# Nanobody replacements against tRNA-acetylating toxin 1

The target is tRNA-acetylating toxin 1 from Salmonella typhimurium.

Target sequence: MGRVTAPEPLSAFHQVAEFVSGEAVLDDWLKQKGLKNQALGAARTFVVCKKDTKQVAGFYSLATGSVNHTEATGNLRRNMPDPIPVIILARLAVDLSFHGKGLGADLLHDAVLRCYRVAENIGVRAIMVHALTEEAKNFYIHHGFKSSQTQQRTLFLRLPQ

Starting nanobody, numbered sequentially along the chain: DVQLVESGGGLVQPGGSLRLSCAASGFTFSDYGMGWFRQAPGKEREFIGSINSSGTIVFYAVSEKGRFTISRDNSKNTLYLQMNSLRPEDTAVYYCAALTKDDHADADYWGQGTLVTVSS

This is the structural model for those sequences.
């Protein structure tokens, strides 16, 4: 799969105007709010582009935060502070032209590896994600995330100690 | 009318702590995510953090180093910011905001701000 660039931080040089993922809320966020959120320090967005271009083919956004024990499953909150420090995978989307080619899984893998590196240096305990659809939920479950018992589309991946 | 009124600002020594409050009125506080922002003189406004409507999930700025804690009390229509280990670079006007539904850092309503000065 040499059709995309390596993941890199979103910048003003990236072309986002034609990005279409099938979820308009994610497309609009990338186009209208992605750089704004970076400038505010509210999220870090990473993109992959079509090879030899700056045209975005996929992206994900990470934020930092915390989650009350009441939102977590028993396995997640065992031996943890209240609230639980987490990395929030706030958004992940792939352009329709790259659907069915494994790019979503590649982006998730990159996000998880990046979170593992953060966890080596600070006390975050899990990745949290909120799935917009049941299809997205099944994608995360397939990749080892566990659903919350209290919030059906909220999922967690425990990070190593 | 929607009102957000920050309080608790003032002068504090480096290494000190300060707790800001934001009293909300004119809307159903428990339906909104809430945020804290700040603006130092000559700089752009920056995100500190936000909290969802139920108070169960908190977002922090990616640069945040664990010195700040956001909480809310929906029974008192009040948002809080606890700031510890304060440094001179934390000197700014601090703003409370009521957030849109689609973005943890996008605000519909703003308070007037409270000044925090960190200085010996």
């Amino acid at each position: 799969m040499g059709r995309v660039t390596a993941p890199e931080p979103l910048s003003a040089f990236h072309q986002v105007a034609e990005f279409v993922s099938g979820e308009a809320v994610l497309d609009d966020w990338l186009k209208q709010k992605g750089l704004k959120n970076q400038a505010l320090g509210a999220a870090r967005t990473f993109v992959v582009c079509k090879k030899d271009t700056k045209q975005v083919a996929g992206f994900y956004s990470l934020a930092t935060g915390s989650v009350n024990h009441t939102e977590a499953t028993g396995n997640l909150r065992r031996n943890m502070p209240d609230p639980i420090p987490v990395i929030i995978l706030a958004r992940l989307a792939v352009d329709l032209s790259f659907h069915g080619k494994g790019l979503g899984a590649d982006l998730l893998h990159d996000a998880v590896l990046r979170c593992y590196r953060v966890a080596e240096n600070i006390g975050v305990r899990a990745i949290m994600v909120h799935a917009l659809t049941e299809e997205a939920k099944n994608f995360y479950i397939h990749h080892g995330f566990k659903s919350s018992q209290t919030q059906q589309r909220t999922l967690f991946l425990r990070l190593p100690q | 009318d929607v009102q957000l009124v920050e309080s608790g600002g003032g002068l504090v020594q480096p290494g000190g702590s300060l707790r800001l409050s934001c009293a909300a009125s004119g809307f159903t506080f428990s339906d909104y995510g809430m945020g804290w922002f700040r603006q130092a003189p000559g700089k752009e406004r920056e995100f500190i953090g936000s909290i969802n409507s139920s108070g169960t999930i908190v977002f922090y700025a990616v640069s945040e180093k664990g010195r700040f804690t956001i909480s809310r009390d929906n029974s008192k229509n009040t948002l809080y910011l606890q700031m510890n280990s304060l440094r001179p670079e934390d000197t700014a006007v601090y703003y409370c905001a009521a957030l849109t539904k689609d973005d943890h850092a996008d605000a519909d309503y703003w308070g007037q701000g409270t000044l925090v000065t960190v200085s010996s």

All structures and outcomes here come from computational predictions of the interface, not from measurements.

## Trial 1: F59N and D103W

In the starting design, our first baseline, Phe59 of CDR2 rests against target Ile88. Asp103 of CDR3 hydrogen-bonds to target Trp29 and Asn37 and touches Lys33. Replacing both is predicted to weaken binding greatly, leaving no reliable pose. Lost packing or lost hydrogen bonds could be responsible, but the pair cannot tell us which.

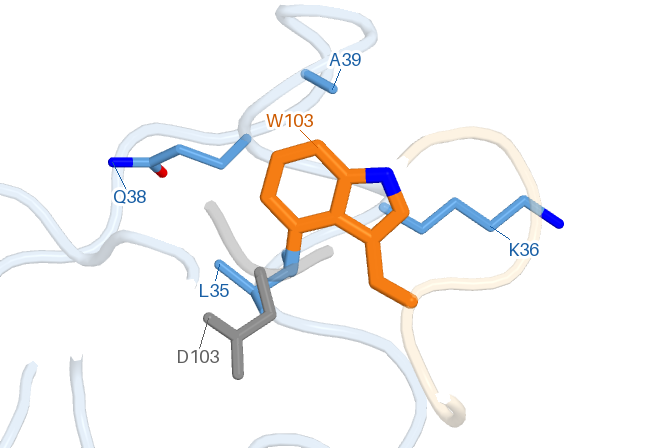
D103W (old side chain gray, new orange) near target Leu35, Lys36, Gln38 and Ala39 (blue), with the old binder overlaid on the new pose. The close-ups each come from a single predicted structure, whose polar contacts are dashed; the text follows the consensus of the predictions, so the two can differ.

## Trial 2: T56S and V58I

Binder Thr56 and Val58 pair their backbones with target Asn68 and Ser66, respectively, and Thr56 also touches target Glu71. These replacements leave predicted binding about the same, so the baseline stays. All those contacts survive, and the framework gains some packing on target Leu40 and Gly41. Conservative changes probably suit contacts made mostly through the backbone.

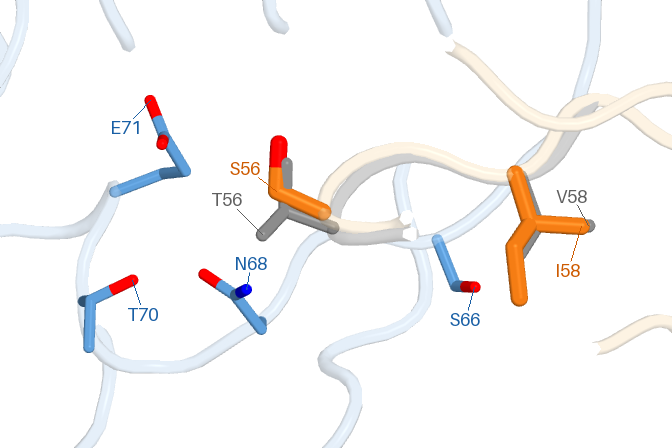
T56S and V58I beside target Ser66, Asn68, Thr70 and Glu71.

## Trial 3: G55Q and I57P

Binder Gly55 only grazes target Asn68, while Ile57 lies against target Met128. Together the replacements are predicted to weaken binding. Pro57 still reaches Met128, but binder Thr56 trades its backbone pairing with Asn68 for a different hydrogen bond. Proline may distort this stretch, although losing glycine's flexibility could also matter.

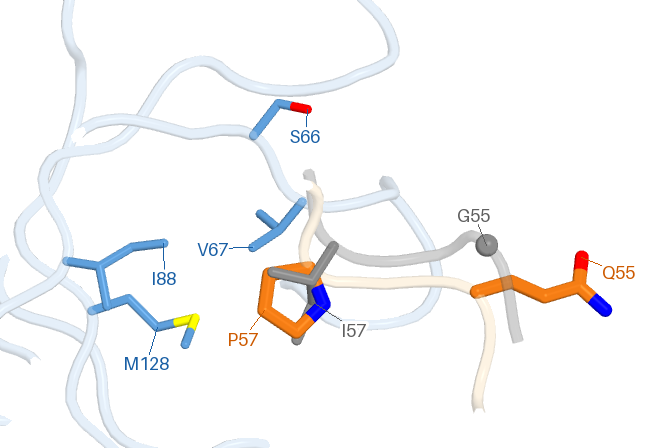
I57P and G55Q with target Ser66, Val67, Ile88 and Met128.

## Trial 4: D108E

Asp108 in CDR3 has no consistent target contact, and glutamate lengthens it by one methylene group. Predicted binding weakens sharply, and the nanobody cannot be placed with confidence. The contacts do not explain this result.

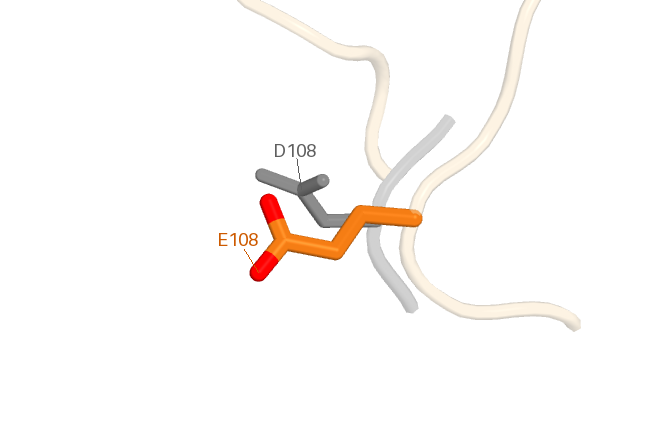
D108E, with no target residue close enough to draw.

## Trial 5: V58T

Binder Val58, whose backbone pairs with target Ser66, becomes the similarly shaped threonine. This is predicted to weaken binding severely. No dependable pose emerges, so a preference for a nonpolar side chain here is only a tentative inference.

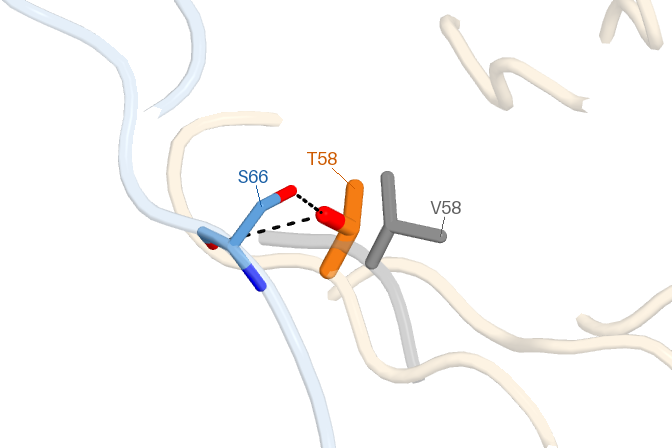
V58T beside target Ser66.

## Trial 6: I57F

An aromatic ring replaces the branched side chain of binder Ile57, which contacts target Met128. Binding is predicted to be far weaker, with the binder's placement uncertain. The space beside Met128 may be too small for the ring.

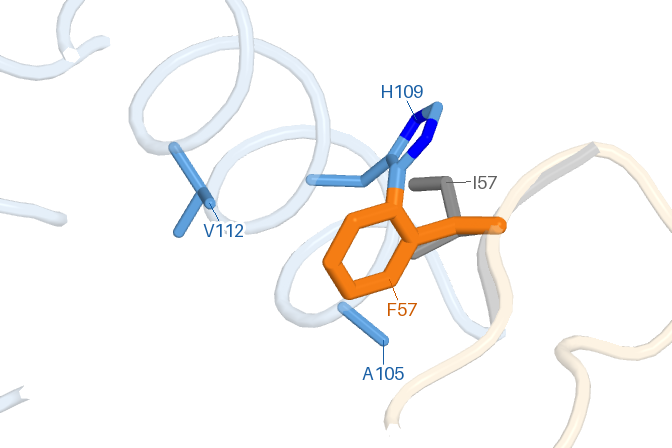
I57F near target Ala105, His109 and Val112, with the old binder overlaid on the new pose.

## Trial 7: S54P

Ser54 sits in CDR2 without any lasting target contact. Proline here is predicted to strengthen binding, and S54P joins the baseline. Pro54 makes no steady contact either, though framework Phe37 now meets target Leu40. Because proline restricts backbone rotation, it may hold the loop in a useful shape.

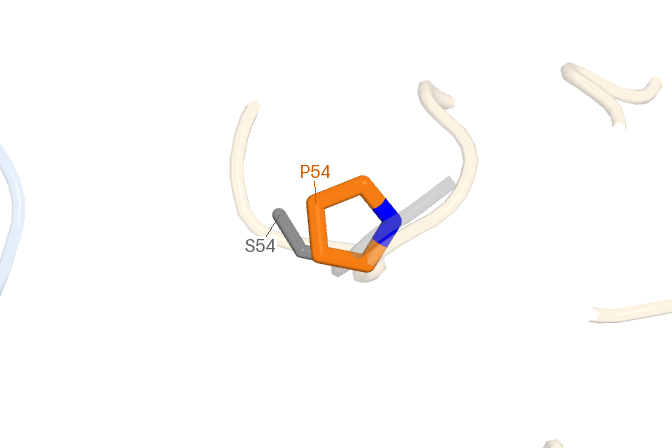
S54P, with no target residue near enough to show.

## Trial 8: V58T

Threonine again replaces binder Val58 opposite target Ser66, now with Pro54 present. The replacement is predicted to weaken binding. Thr58 keeps the backbone pairing and adds hydrogen bonds to Ser66, but binder Tyr60, Val62 and Asp103 lose contacts with target Gly65, Arg44 and Asn37, respectively. A hydroxyl must give up water to bond with a partner, so the new bonds may be worth too little to offset these losses.

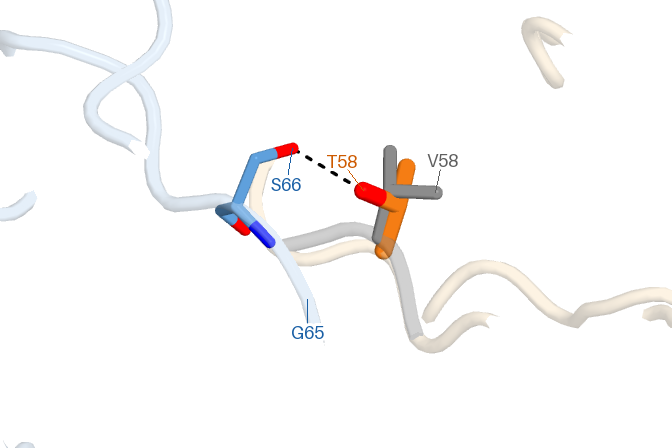
V58T next to target Gly65 and Ser66.

## Trial 9: I57T

Binder Ile57, lying against target Met128, becomes smaller and more polar. Predicted binding hardly changes, and the baseline keeps isoleucine. Thr57 only brushes target Ser66, Val67, Ile88 and Met128, suggesting that a compact shape matters more here than close packing.

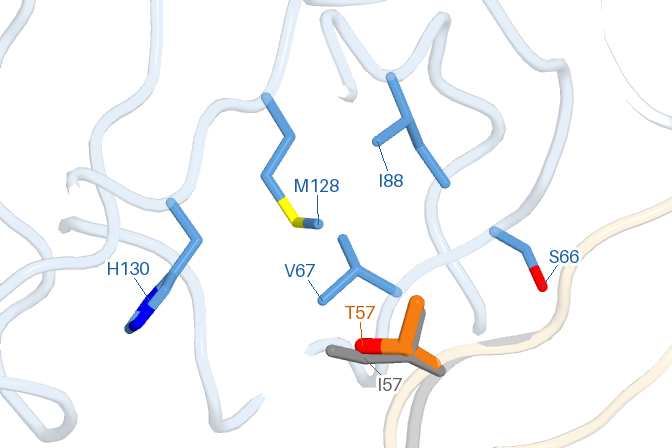
I57T among target Ser66, Val67, Ile88, Met128 and His130.

## Trial 10: F59T

This replacement removes the ring that binder Phe59 sets against target Ile88. The prediction is weaker binding. Thr59 still touches Ile88, but binder Tyr60 and Ala61 lose hydrogen bonds to target Thr64, and Tyr60 loses its packing on target Gly65. The ring probably covers this hydrophobic patch better and helps seat the neighboring backbone.

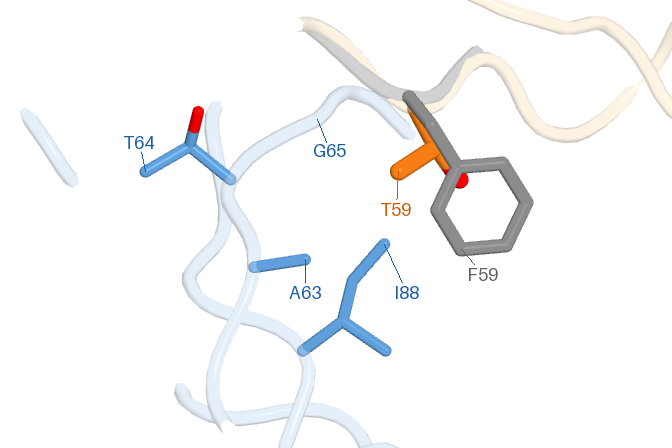
F59T with target Ala63, Thr64, Gly65 and Ile88.

## Trial 11: I57H

Histidine puts a polar ring where binder Ile57 meets target Met128. It is predicted to weaken binding markedly, and no trustworthy pose results. Since polar threonine is tolerated and nonpolar phenylalanine is not, bulk or shape is the likelier problem.

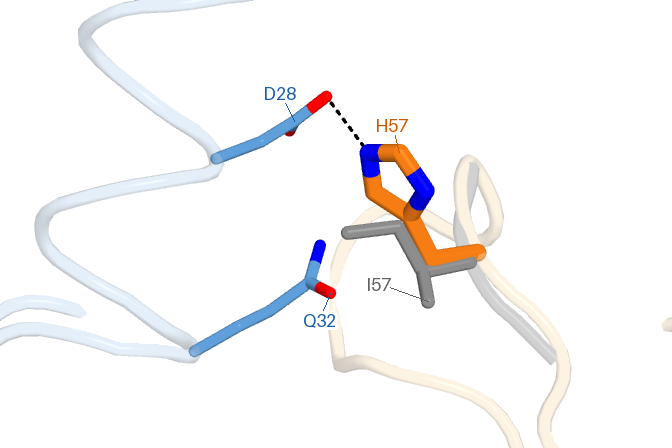
I57H near target Asp28 and Gln32, with the old binder overlaid on the new pose.

## Trial 12: D103Y

Binder Asp103 hydrogen-bonds to Trp29 and Asn37 on a helical part of the target. With tyrosine, predicted binding is much weaker and the pose unresolved. A short carboxylate can accept hydrogen bonds from both an indole and an amide, an arrangement that a large ring probably cannot reproduce.

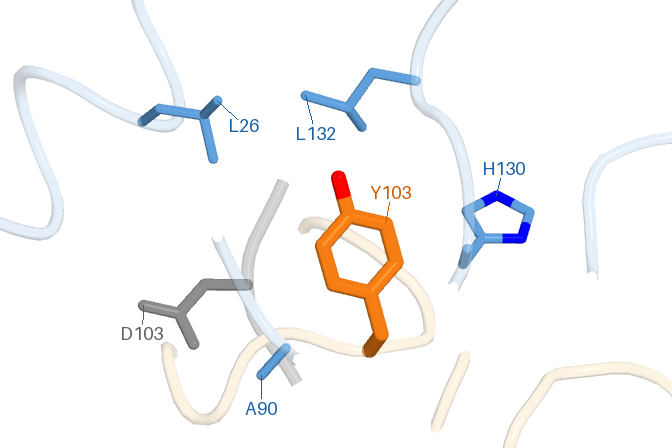
D103Y near target Leu26, Ala90, His130 and Leu132, with the old binder overlaid on the new pose.

## Trial 13: I57V and D108E

Binder Ile57, against target Met128, loses a carbon, while binder Asp108, with no stable contact, gains one. The pair is predicted to strengthen binding, and both enter the baseline. Val57 keeps the Met128 contact, and Glu108 still has no steady partner. The contacts offer no clear explanation, and neither replacement can take sole credit. D108E alone fares very poorly in the starting design, so its effect appears to depend on context.

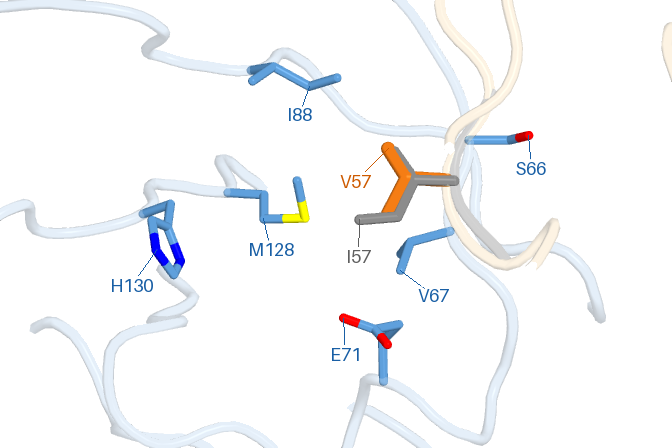
I57V among target Ser66, Val67, Glu71, Ile88, Met128 and His130.

## Trial 14: V57Y

Tyrosine replaces binder Val57 beside target Met128. A large loss of binding is predicted, without a convincing pose. As with phenylalanine and histidine, crowding is a plausible cause.

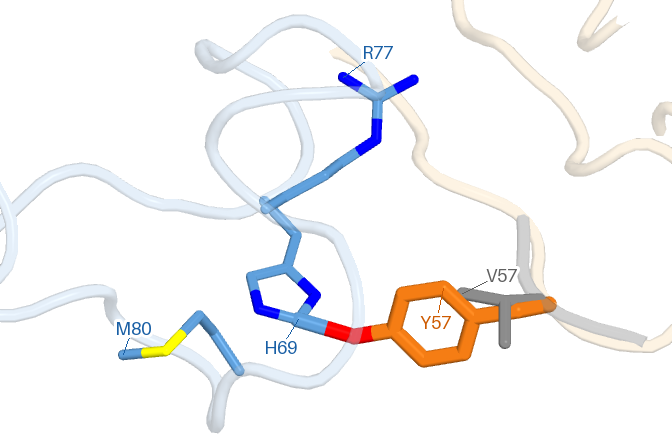
V57Y near target His69, Arg77 and Met80, with the old binder overlaid on the new pose.

## Trial 15: V58M

Binder Val58 holds target Ser66 through backbone pairing alone. The longer, flexible methionine is predicted to strengthen binding and is carried into the baseline. Met58 preserves the pairing while laying its side chain against target Ser66 and Pro83, and the backbone of binder Asp102 gains a hydrogen bond to target Arg91. Methionine seems to reach a nonpolar surface that valine cannot.

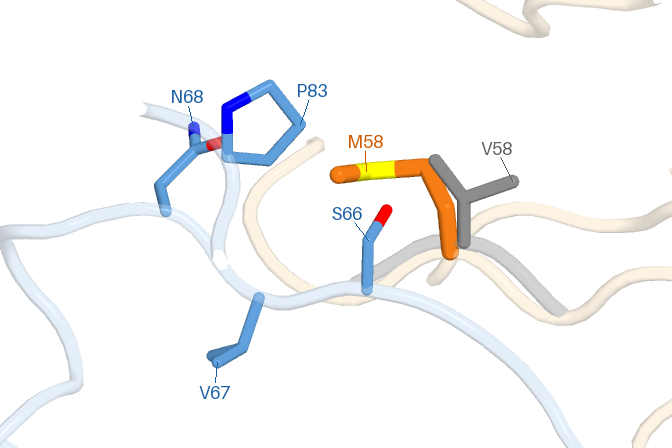
V58M with target Ser66, Val67, Asn68 and Pro83.

## Trial 16: M58T

Binder Met58, touching target Ser66 and Pro83, becomes threonine. Binding is predicted to weaken. Thr58 again adds hydrogen bonds to Ser66, but methionine's packing disappears, as do some framework contacts with target Leu40. Polar bonds here apparently do not make up for lost packing.

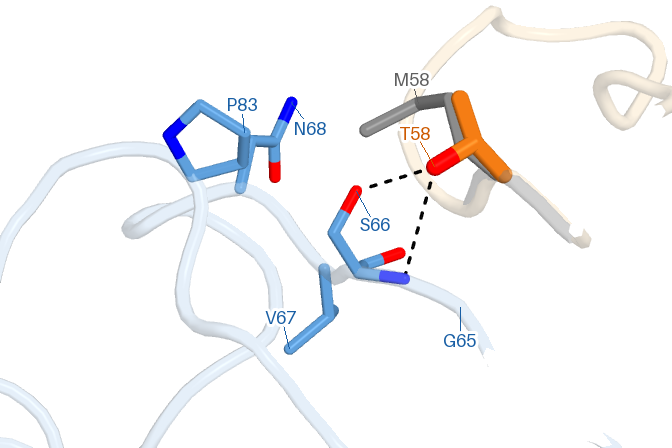
M58T beside target Gly65, Ser66, Val67, Asn68 and Pro83.

## Trial 17: M58I

Isoleucine offers a shorter, branched hydrophobic group where binder Met58 contacts target Ser66 and Pro83. This replacement is predicted to weaken binding. Ile58 retains only the backbone pairing with Ser66, which suggests that reach matters as well as hydrophobicity.

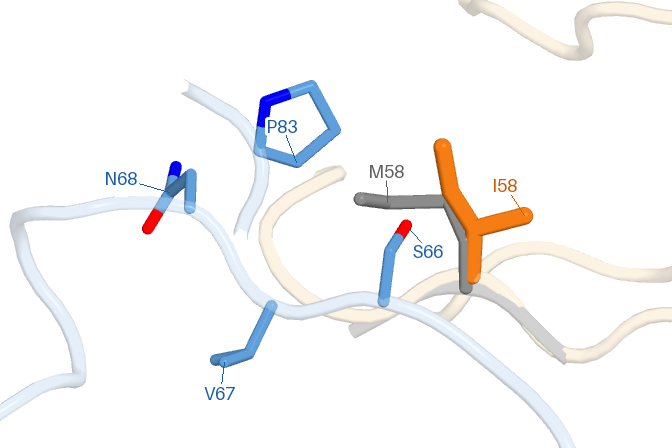
M58I with target Ser66, Val67, Asn68 and Pro83.

## Trial 18: V57R

Long, positively charged arginine takes the place of binder Val57 against target Met128. Predicted binding falls steeply, and no pose is well supported. Arginine probably overfills the site, and burying its charge could add to the cost.

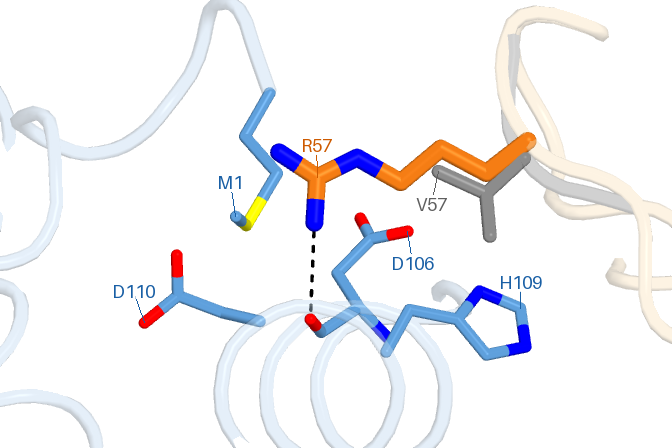
V57R near target Met1, Asp106, His109 and Asp110, with the old binder overlaid on the new pose.

## Trial 19: M58S and D102F

Binder Met58 lies against target Ser66 and Pro83, and the backbone of binder Asp102 bonds to target Arg91. Replacing both is predicted to weaken binding drastically, leaving the placement in doubt. Serine is probably too short to reach Pro83, but its effect cannot be separated from that of the new ring in CDR3.

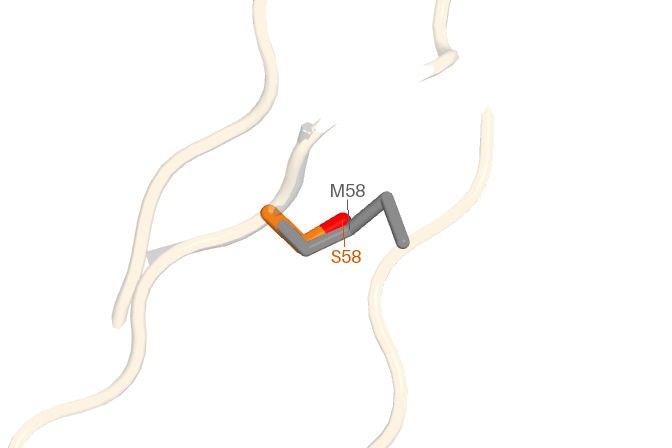
M58S, with the old binder overlaid on the new pose and no target residue close enough to draw.

## The design with S54P, I57V, V58M and D108E

The best design is the baseline from trial 15. It is predicted to bind far more strongly than the starting nanobody, and its interface is modelled with confidence.

Final sequence: DVQLVESGGGLVQPGGSLRLSCAASGFTFSDYGMGWFRQAPGKEREFIGSINSPGTVMFYAVSEKGRFTISRDNSKNTLYLQMNSLRPEDTAVYYCAALTKDDHADAEYWGQGTLVTVSS

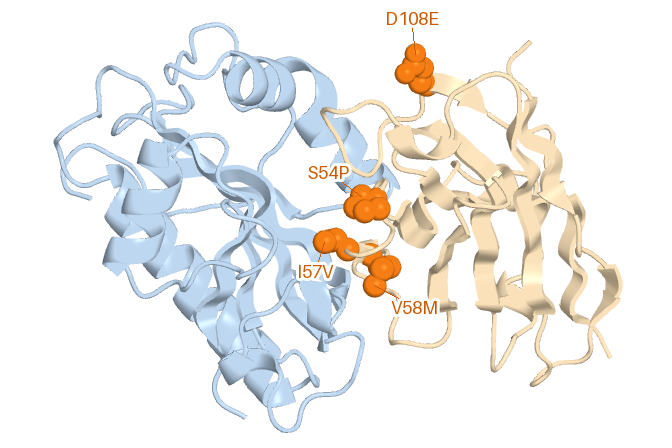
The whole final complex, with the target pale blue, the binder pale orange and the side chains that differ from the start as orange spheres.

## What this target wants from a binder

The predictions favor a binder that runs its backbone alongside a target strand, with binder Thr56, Met58 and Tyr60 pairing with target Asn68, Ser66 and Thr64, respectively. Along this stretch, they favor a compact, branched side chain at binder position 57 against target Met128, a long nonpolar one at 58 reaching target Pro83, and phenylalanine at 59 over target Ala63 and Ile88. Proline at 54 appears to help indirectly.

Elsewhere, framework Phe37, Phe47 and Val62 supply nonpolar packing on the target segment from Leu40 to Arg44. CDR3 supplies acidic groups: Asp103 hydrogen-bonds to target Trp29 and Asn37, and Asp106, never replaced here, forms a salt bridge with target Lys33.

The predictions disfavor aromatic rings or arginine at binder position 57, threonine at 58 or 59, and tyrosine at 103. Proline at 57 and tryptophan at 103 are also suspect, though each appears only alongside another replacement. Overall, they favor preserving the backbone pairing and matching each side chain to the space beside it.